Q: What is the target, and where does the binder sit on it?

A: The target is a bacterial cyclophilin-like domain-containing protein, and the sequence may be just one domain of it. The binder, a helical minibinder of 91 residues, sits on a patch of strands and loops that mixes aromatic, polar and charged side chains. Every structure and effect described here is computed, and none is measured.

Q: Here is the target sequence: MPKMTIKIGDASYLITLYDNATGQALIDKLPMTLKMDELNGNEKFHYLSETLPTDSQRVGRIKAGDVMVYGSDCLVIFYKDFSTSYSYTPIGHIENPAGLVQALGRGSVDVTFSN

And here is the starting design: MMTDAEKKAKAKELAEKVLKHAQDNGIDNGDEEAIAELKALAKELQDFVQDNIEDPEVIRAFTDAGRDVYYEPKDKKKIVEALKNLIEKLS

Folding the sequences together gives this model.
Amino acid sequence: MPKMTIKIGDASYLITLYDNATGQALIDKLPMTLKMDELNGNEKFHYLSETLPTDSQRVGRIKAGDVMVYGSDCLVIFYKDFSTSYSYTPIGHIENPAGLVQALGRGSVDVTFSN
Amino acid sequence: MMTDAEKKAKAKELAEKVLKHAQDNGIDNGDEEAIAELKALAKELQDFVQDNIEDPEVIRAFTDAGRDVYYEPKDKKKIVEALKNLIEKLS
């Protein structure tokens, strides 16, 4: 299973990626630093400058640490558990999301993605 | 210092501003300035709710409306419906 590292300030997290075209296209853009904006106290998001392959699914239940794409170009890191009717392309999951809420903080945050 | 009732009233006022803007402007026509202002008003509401509101029913309604505004800003009907539901929970 390919892996991706995210760094937020001094914190570092490992994401296990699913084996799909969307995740591979994202890996091909690494490394990158994205300013991720806050939505709803549940997730951080960033609209990429290029589109990714999509396989949108009704995921039903989100778990803290899930990483997904909304539409074809919106990368999302979730940091709370909740149910949703929205569709996403699942990318992967943060293996140990302990401390993620504190690392991400309340507002916009720079997140560095690397492989 | 704001009471719980005052906090809900302020949140309702902010939600009503977002609703009025969505109803009165060309967000469904892709007007970039109208969409940018919609998001700015929604951000003001978001910041207030995050600091002041603990009621789970309000938070769920707020969360649904926020996703509609940020993910689908041109879907005027859905945004208006979500905001009306939020305002009802704040009433």
């Amino acid at each position: 299973m390919p892996k991706m590292t995210i760094k937020i300030g001094d914190a570092s997290y490992l994401i296990t990626l699913y084996d799909n075209a969307t995740g591979q296209a994202l890996i091909d853009k690494l490394p990158m630093t994205l300013k991720m904006d806050e939505l709803n106290g549940n997730e951080k998001f960033h609209y990429l400058s290029e589109t990714l392959p999509t396989d949108s699914q009704r995921v039903g239940r989100i778990k803290a640490g899930d990483v997904m794409v909304y539409g074809s170009d919106c990368l999302v890191i979730f940091y709370k558990d909740f149910s949703t009717s929205y569709s996403y392309t699942p990318i992967g999951h943060i293996e140990n999301p302990a401390g993620l809420v504190q690392a991400l903080g309340r507002g916009s945050v720079d997140v560095t993605f690397s492989n | 210092m704001m009471t719980d009732a005052e906090k809900k009233a302020k949140a309702k006022e902010l939600a009503e501003k977002v609703l009025k803007h969505a109803q009165d402007n060309g967000i469904d026509n892709g007007d970039e300035e109208a969409i940018a202002e919609l998001k700015a008003l929604a951000k003001e509401l978001q910041d207030f709710v995050q600091d002041n509101i603990e009621d789970p029913e309000v938070i769920r309604a707020f969360t649904d409306a926020g996703r509609d505004v940020y993910y689908e800003p041109k879907d005027k009907k859905k945004i208006v419906e979500a905001l009306k539901n939020l305002i009802e929970k704040l009433s």

Each trial is compared with the current lead, initially this design. What does Q46F, in the binder's helix 2, do?

A: Predicted binding is about the same, so Q46 stays. The glutamine hydrogen-bonds to the backbone of target N40, whereas phenylalanine has no polar group and only grazes that residue. That hydrogen bond appears dispensable, at least with this replacement.

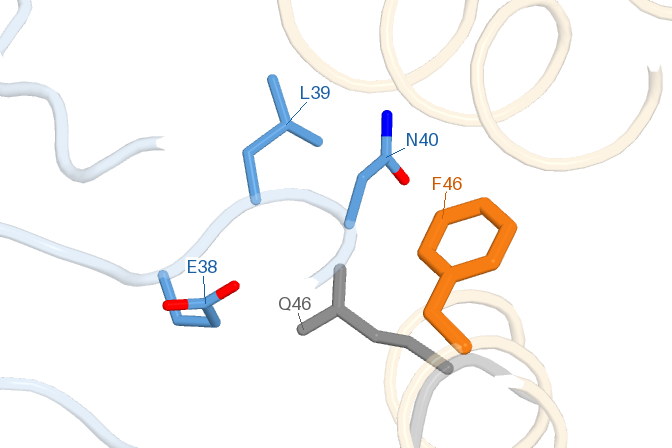
Q46F beside target E38, L39 and N40, with the old side chain in gray, the new one in orange and target residues in blue. Only one of the repeated predictions is pictured each time, with dashes for its possible hydrogen bonds; the discussion ignores those that don't recur across predictions.

Q: What about R67K, in helix 3?

A: The predicted effect is neutral, and the current lead stands. Binder R67 forms a salt bridge with target E43 and rests against target F82 and Y86. Lysine keeps the positive charge, but its placement is too uncertain to say whether it keeps those contacts.

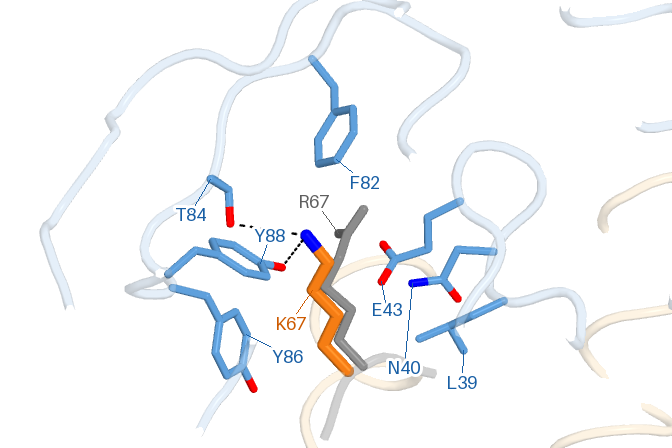
R67K with target E43, F82, Y86 and their neighbours.

Q: How does Y70Q, on the same binder helix, fare?

A: It is predicted to bind far more tightly and becomes the current lead. The binder's tyrosine lies against target L39 and F45 and has a backbone hydrogen bond with target Y47. Glutamine keeps all of this and adds a hydrogen bond to Y47, although binder Y71 loses its bond to target Y88. A slimmer, flexible amide may fit these strands better than a large ring.

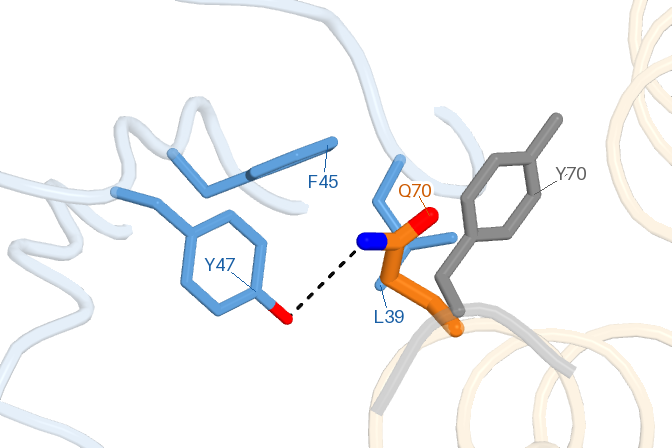
Binder mutation Y70Q with target L39, F45 and Y47.

Q: And Q50V, back in helix 2?

A: The modelled interface improves, so V50 is carried forward with Q70. Binder Q50 only brushes target E38 and G41, while valine settles against G41. Glycine has no side chain, which plausibly lets a compact nonpolar group sit close to the target's backbone. The hydrogen bond from binder Y71 to target Y88 also returns.

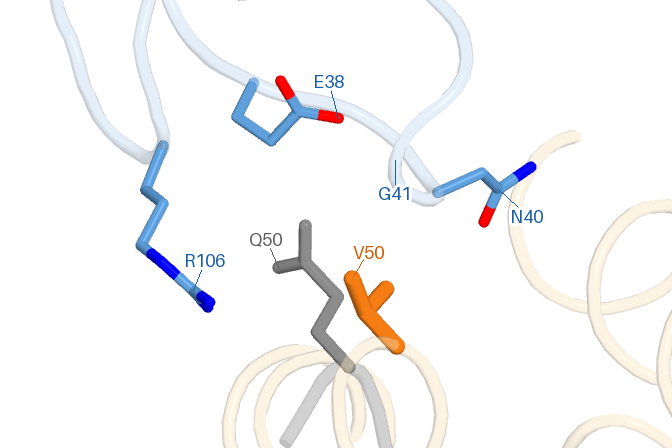
Q50V near target E38, N40, G41 and R106.

Q: What happens with K78I, in helix 4?

A: This mutation is predicted to impair binding and is dropped. Binder K78 makes glancing contact with target Y86, and isoleucine has no consistent contact with the target. Lysine's reach and polar tip may be useful here, though so faint a contact explains little.

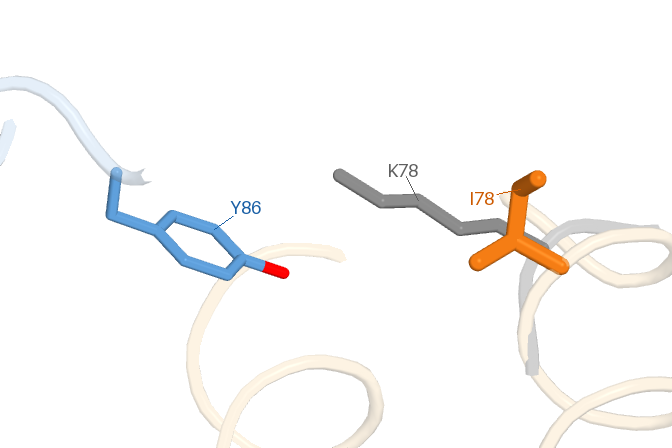
K78I and target Y86.

Q: What does G66V do in helix 3?

A: The predicted effect is strongly negative, and G66 stays. The binder's glycine sits just within reach of target L39 and N40, and valine presses against N40. Added contact need not be favorable: a branched side chain may crowd a spot where the helix passes close to the target.

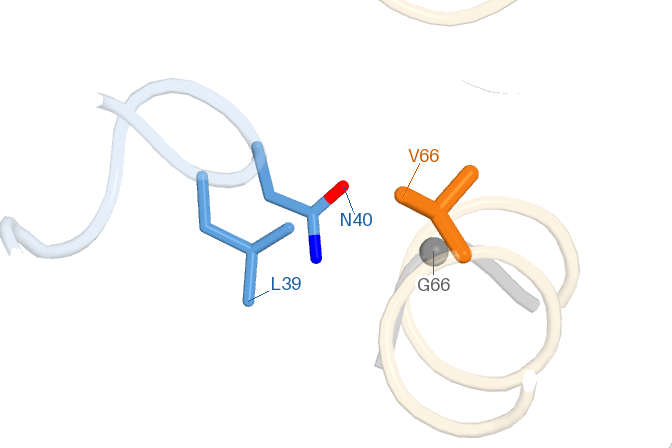
G66V facing target L39 and N40.

Q: And G66S, at the same position?

A: By the model, this variant is much less likely to bind, so it is set aside. Serine hydrogen-bonds to target N40, and binder V50 gains contact with that residue. However, binder T63 loses its backbone hydrogen bond with N40, and binder Y71 comes away from target L39. Even a small side chain here seems to disturb the surrounding fit.

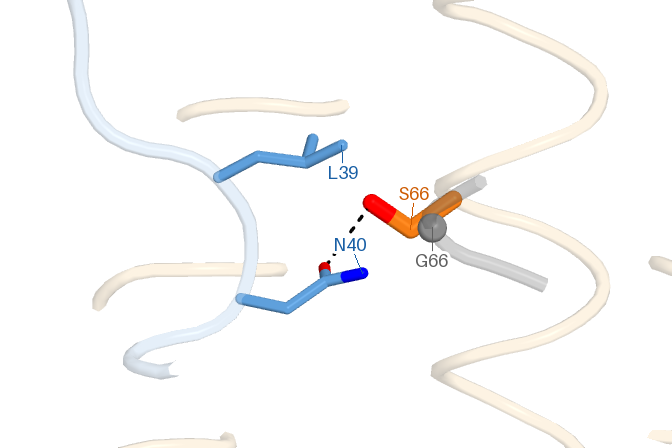
G66S facing target L39 and N40.

Q: How does Q46R, in helix 2, compare with the current lead?

A: It is predicted to bind far more weakly and is not kept. In the current lead, Q46 lies against target L39 and N40 and bonds to the N40 backbone. Arginine keeps the packing without the bond, and binder Y71 loses both its hydrogen bond and its packing with target Y88. Since phenylalanine gives up the N40 bond harmlessly, the new charge or the disturbance at Y71 is a likelier cause.

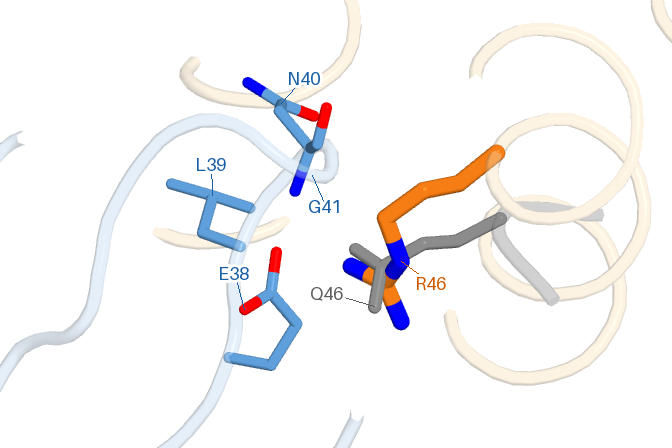
Q46R alongside target E38, L39, N40 and G41.

Q: What comes of R67Q, in helix 3?

A: It is predicted to improve binding, and Q67 joins V50 and Q70 in the current lead. The salt bridge to target E43 gives way to hydrogen bonds with target E43, T84 and Y88. Contact with target Y86 remains, while that with F82 goes. An amide can both donate and accept hydrogen bonds, which may suit this polar cluster. Elsewhere, binder T63 shifts its packing from target N40 to F82, binder E72 meets target Y86, and binder Y71 leaves target L39.

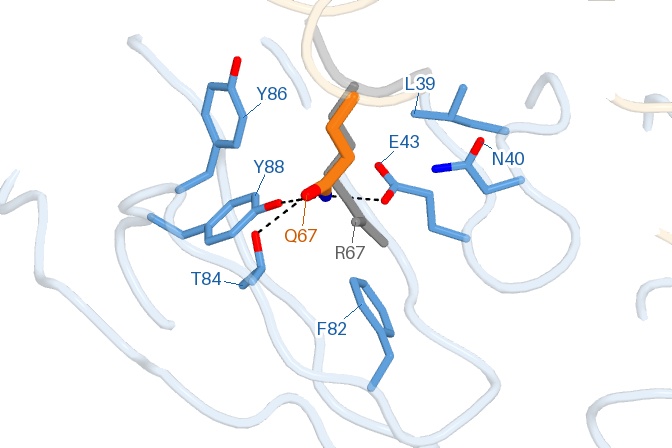
R67Q among target E43, F82, T84, Y86 and Y88.

Q: What about G66L, one residue earlier?

A: The modelled interface deteriorates sharply, so glycine remains. Leucine, like glycine, only skims target L39 and N40, and binder T63 regains its packing against N40. These contacts do not explain the loss, but valine, serine and leucine together suggest that there is little room for any side chain.

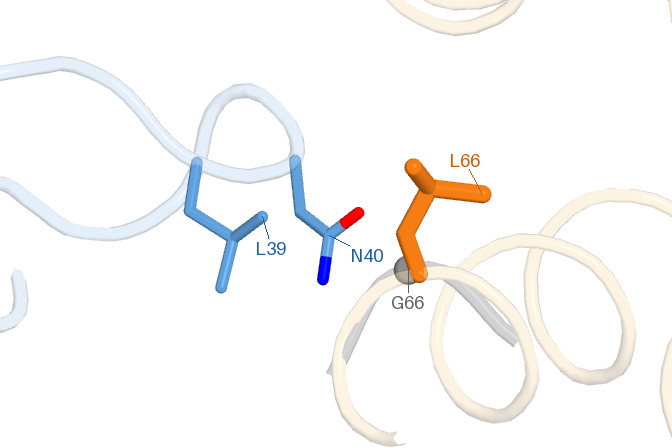
G66L facing target L39 and N40.

Q: Does D51E, in helix 2, change anything?

A: Predicted binding hardly moves, and D51 is retained. Both acids form a salt bridge with target R106, and the longer glutamate also leans against it. The charge pairing apparently works at either length.

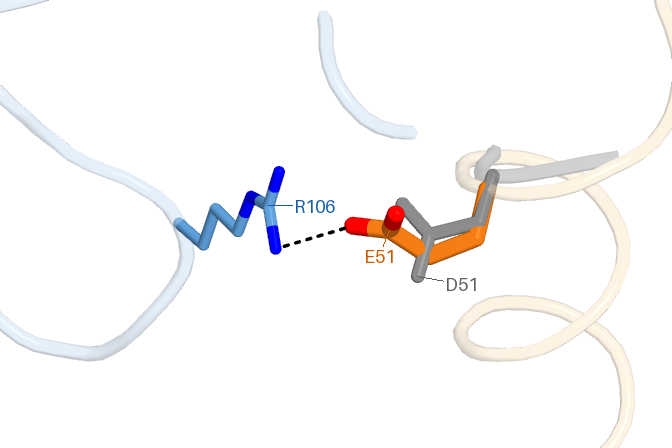
D51E opposite target R106.

Q: And D68G, in helix 3?

A: The variant is about as likely to bind, by the model, so the current lead is unchanged. Binder D68 hydrogen-bonds to target Y86, and glycine makes a backbone bond to it instead, which may compensate. Binder Q70 picks up a backbone bond with target Y47, while binder E72 moves its packing from target Y86 to the target's Y70.

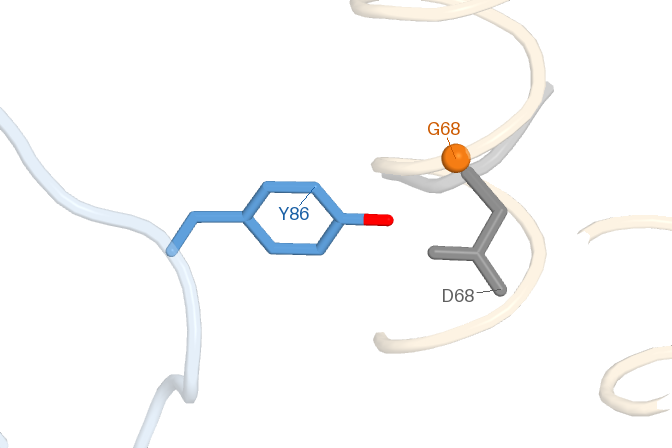
D68G next to target Y86.

Q: What is the effect of Q67M, in that helix?

A: Binding is predicted to be much weaker, and Q67 stays. Methionine lies against target F82 and Y86 but makes none of glutamine's hydrogen bonds to target E43, T84 and Y88. Arginine, lysine and glutamine can all donate hydrogen bonds, so methionine probably suffers by leaving these polar groups without a partner.

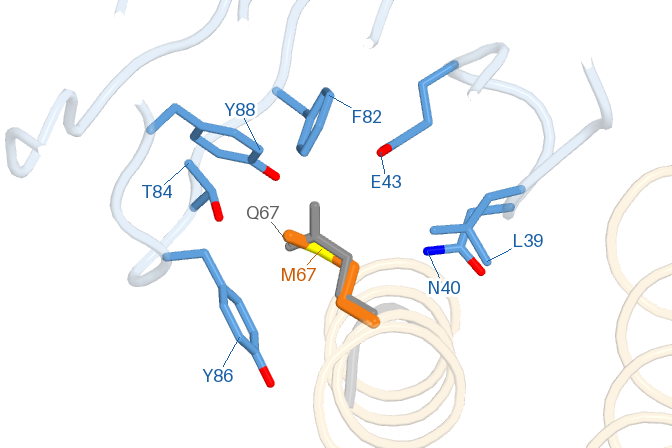
Q67M among target E43, F82, T84, Y86 and Y88.

Q: How does Q70W, a turn further along, fare?

A: It is predicted to impair binding severely and is discarded. In the current lead, Q70 rests on target L39 and F45, though its earlier bonds to target Y47 are no longer evident. Tryptophan gives up that packing and merely grazes target Y47 and Y86, while binder Q67 loses its bond to target E43. As with tyrosine, a bulky ring seems a poor fit here.

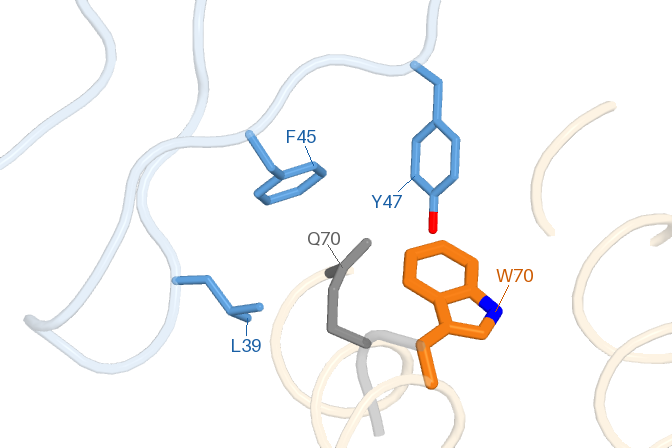
Q70W with target L39, F45 and Y47.

Q: What about Q46V, in helix 2?

A: The predicted effect is negative, so glutamine is kept. Valine still touches target N40 but loses the backbone bond and the contact with target L39, and binder V50 comes off target G41. Phenylalanine is tolerated with very little contact, so the knock-on change at V50 may matter more than the local losses.

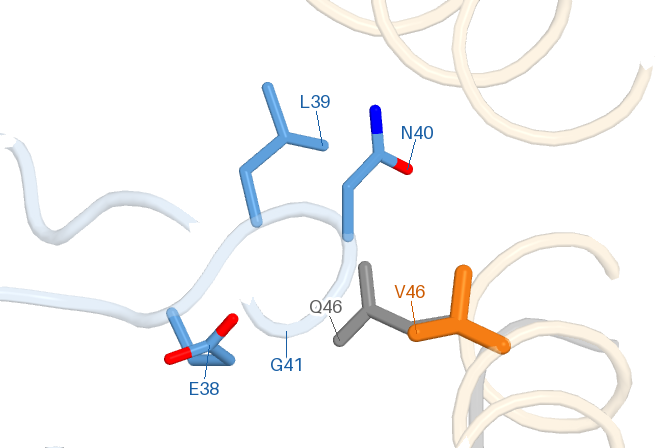
Q46V alongside target E38, L39, N40 and G41.

Q: What does Y71G do in helix 3?

A: By the model, it makes the design far less likely to bind, and it is not adopted. Binder Y71 nestles among target Y70, Y86 and Y88 and hydrogen-bonds to target E43 and Y88. The variant cannot be placed reliably, but glycine has no side chain to make those contacts and presumably leaves a gap.

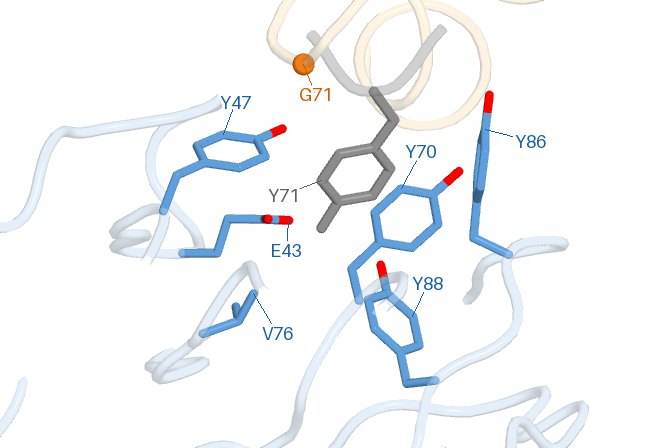
Y71G laid onto the earlier design's pose, with target E43, Y47, Y70, V76, Y86 and Y88.

Q: And Y71F?

A: Predicted binding is essentially unchanged, and Y71 stays. Without the hydroxyl, the bonds to target E43 and Y88 disappear. The ring keeps its contact with target Y70 and Y86 and trades Y88 for L39, which suggests that the ring matters more than the hydroxyl.

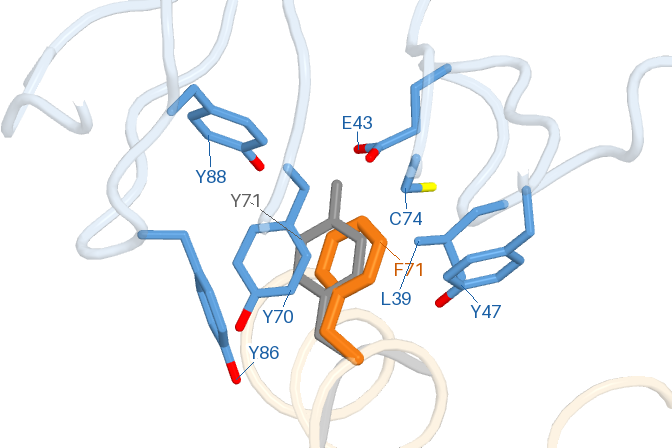
Y71F with target L39, E43, Y70, Y86, Y88 and nearby residues.

Q: How does Y71K compare?

A: The modelled interface deteriorates greatly, and the current lead holds. Lysine forms a salt bridge with target E43 and runs along target Y70 and Y86, but lacks tyrosine's contacts with target Y88. A thin, charged chain seems unable to replace a broad ring among these aromatic residues, even with a charge partner.

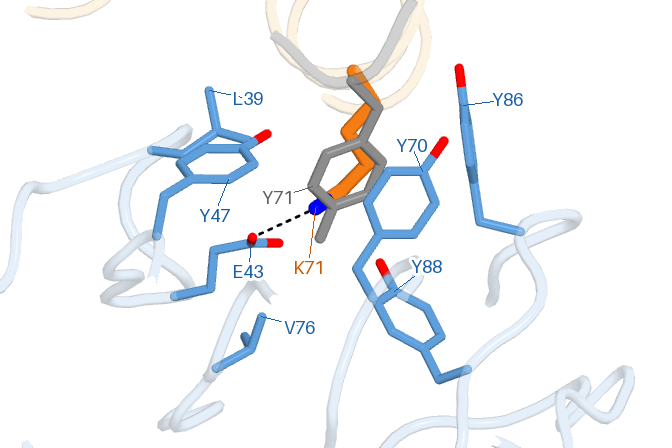
Y71K with target E43, Y70, Y86, Y88 and nearby residues.

Q: Which design is best overall?

A: The one carrying Q50V, R67Q and Y70Q. It is predicted to bind far more tightly than the starting design, and its interface is modelled with confidence.

Its sequence is: MMTDAEKKAKAKELAEKVLKHAQDNGIDNGDEEAIAELKALAKELQDFVVDNIEDPEVIRAFTDAGQDVQYEPKDKKKIVEALKNLIEKLS

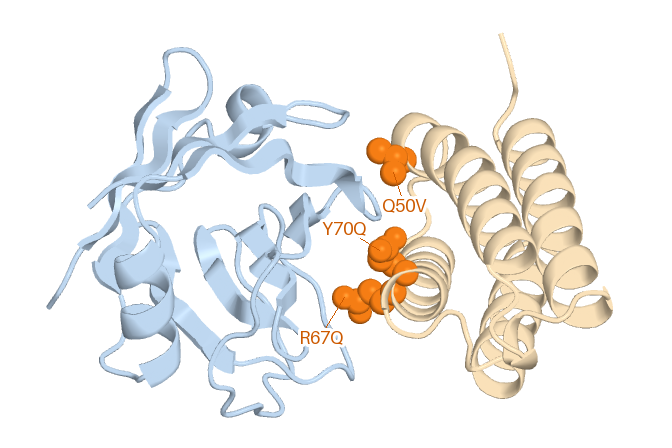
The whole final complex, with the target in pale blue, the binder in pale orange and side chains that differ from the start as orange spheres.

Q: What does this target want from a binder?

A: The predictions favor an interface centred on binder helix 3. Position 71 calls for an aromatic ring, tyrosine or phenylalanine, against target Y70 and Y86. Of the residues tried, glutamine does best at binder position 67, where it bonds to target E43, T84 and Y88, and at binder position 70, over target L39 and F45. Glycine is favored at binder position 66, beside target N40.

Around that core, the predictions favor valine at binder position 50 against target G41, glutamine or phenylalanine at 46, and lysine at 78, which hydrogen-bonds to target Y86 in the final model. Either acid serves at binder position 51 opposite target R106, and 68 tolerates glycine. Binder F62, T63 and E72 also contact the target, but no trial varies them.

By the model, the things to avoid in the binder are a side chain at 66, a bulky ring at 70, methionine at 67, loss of the ring at 71, arginine or valine at 46, and isoleucine at 78.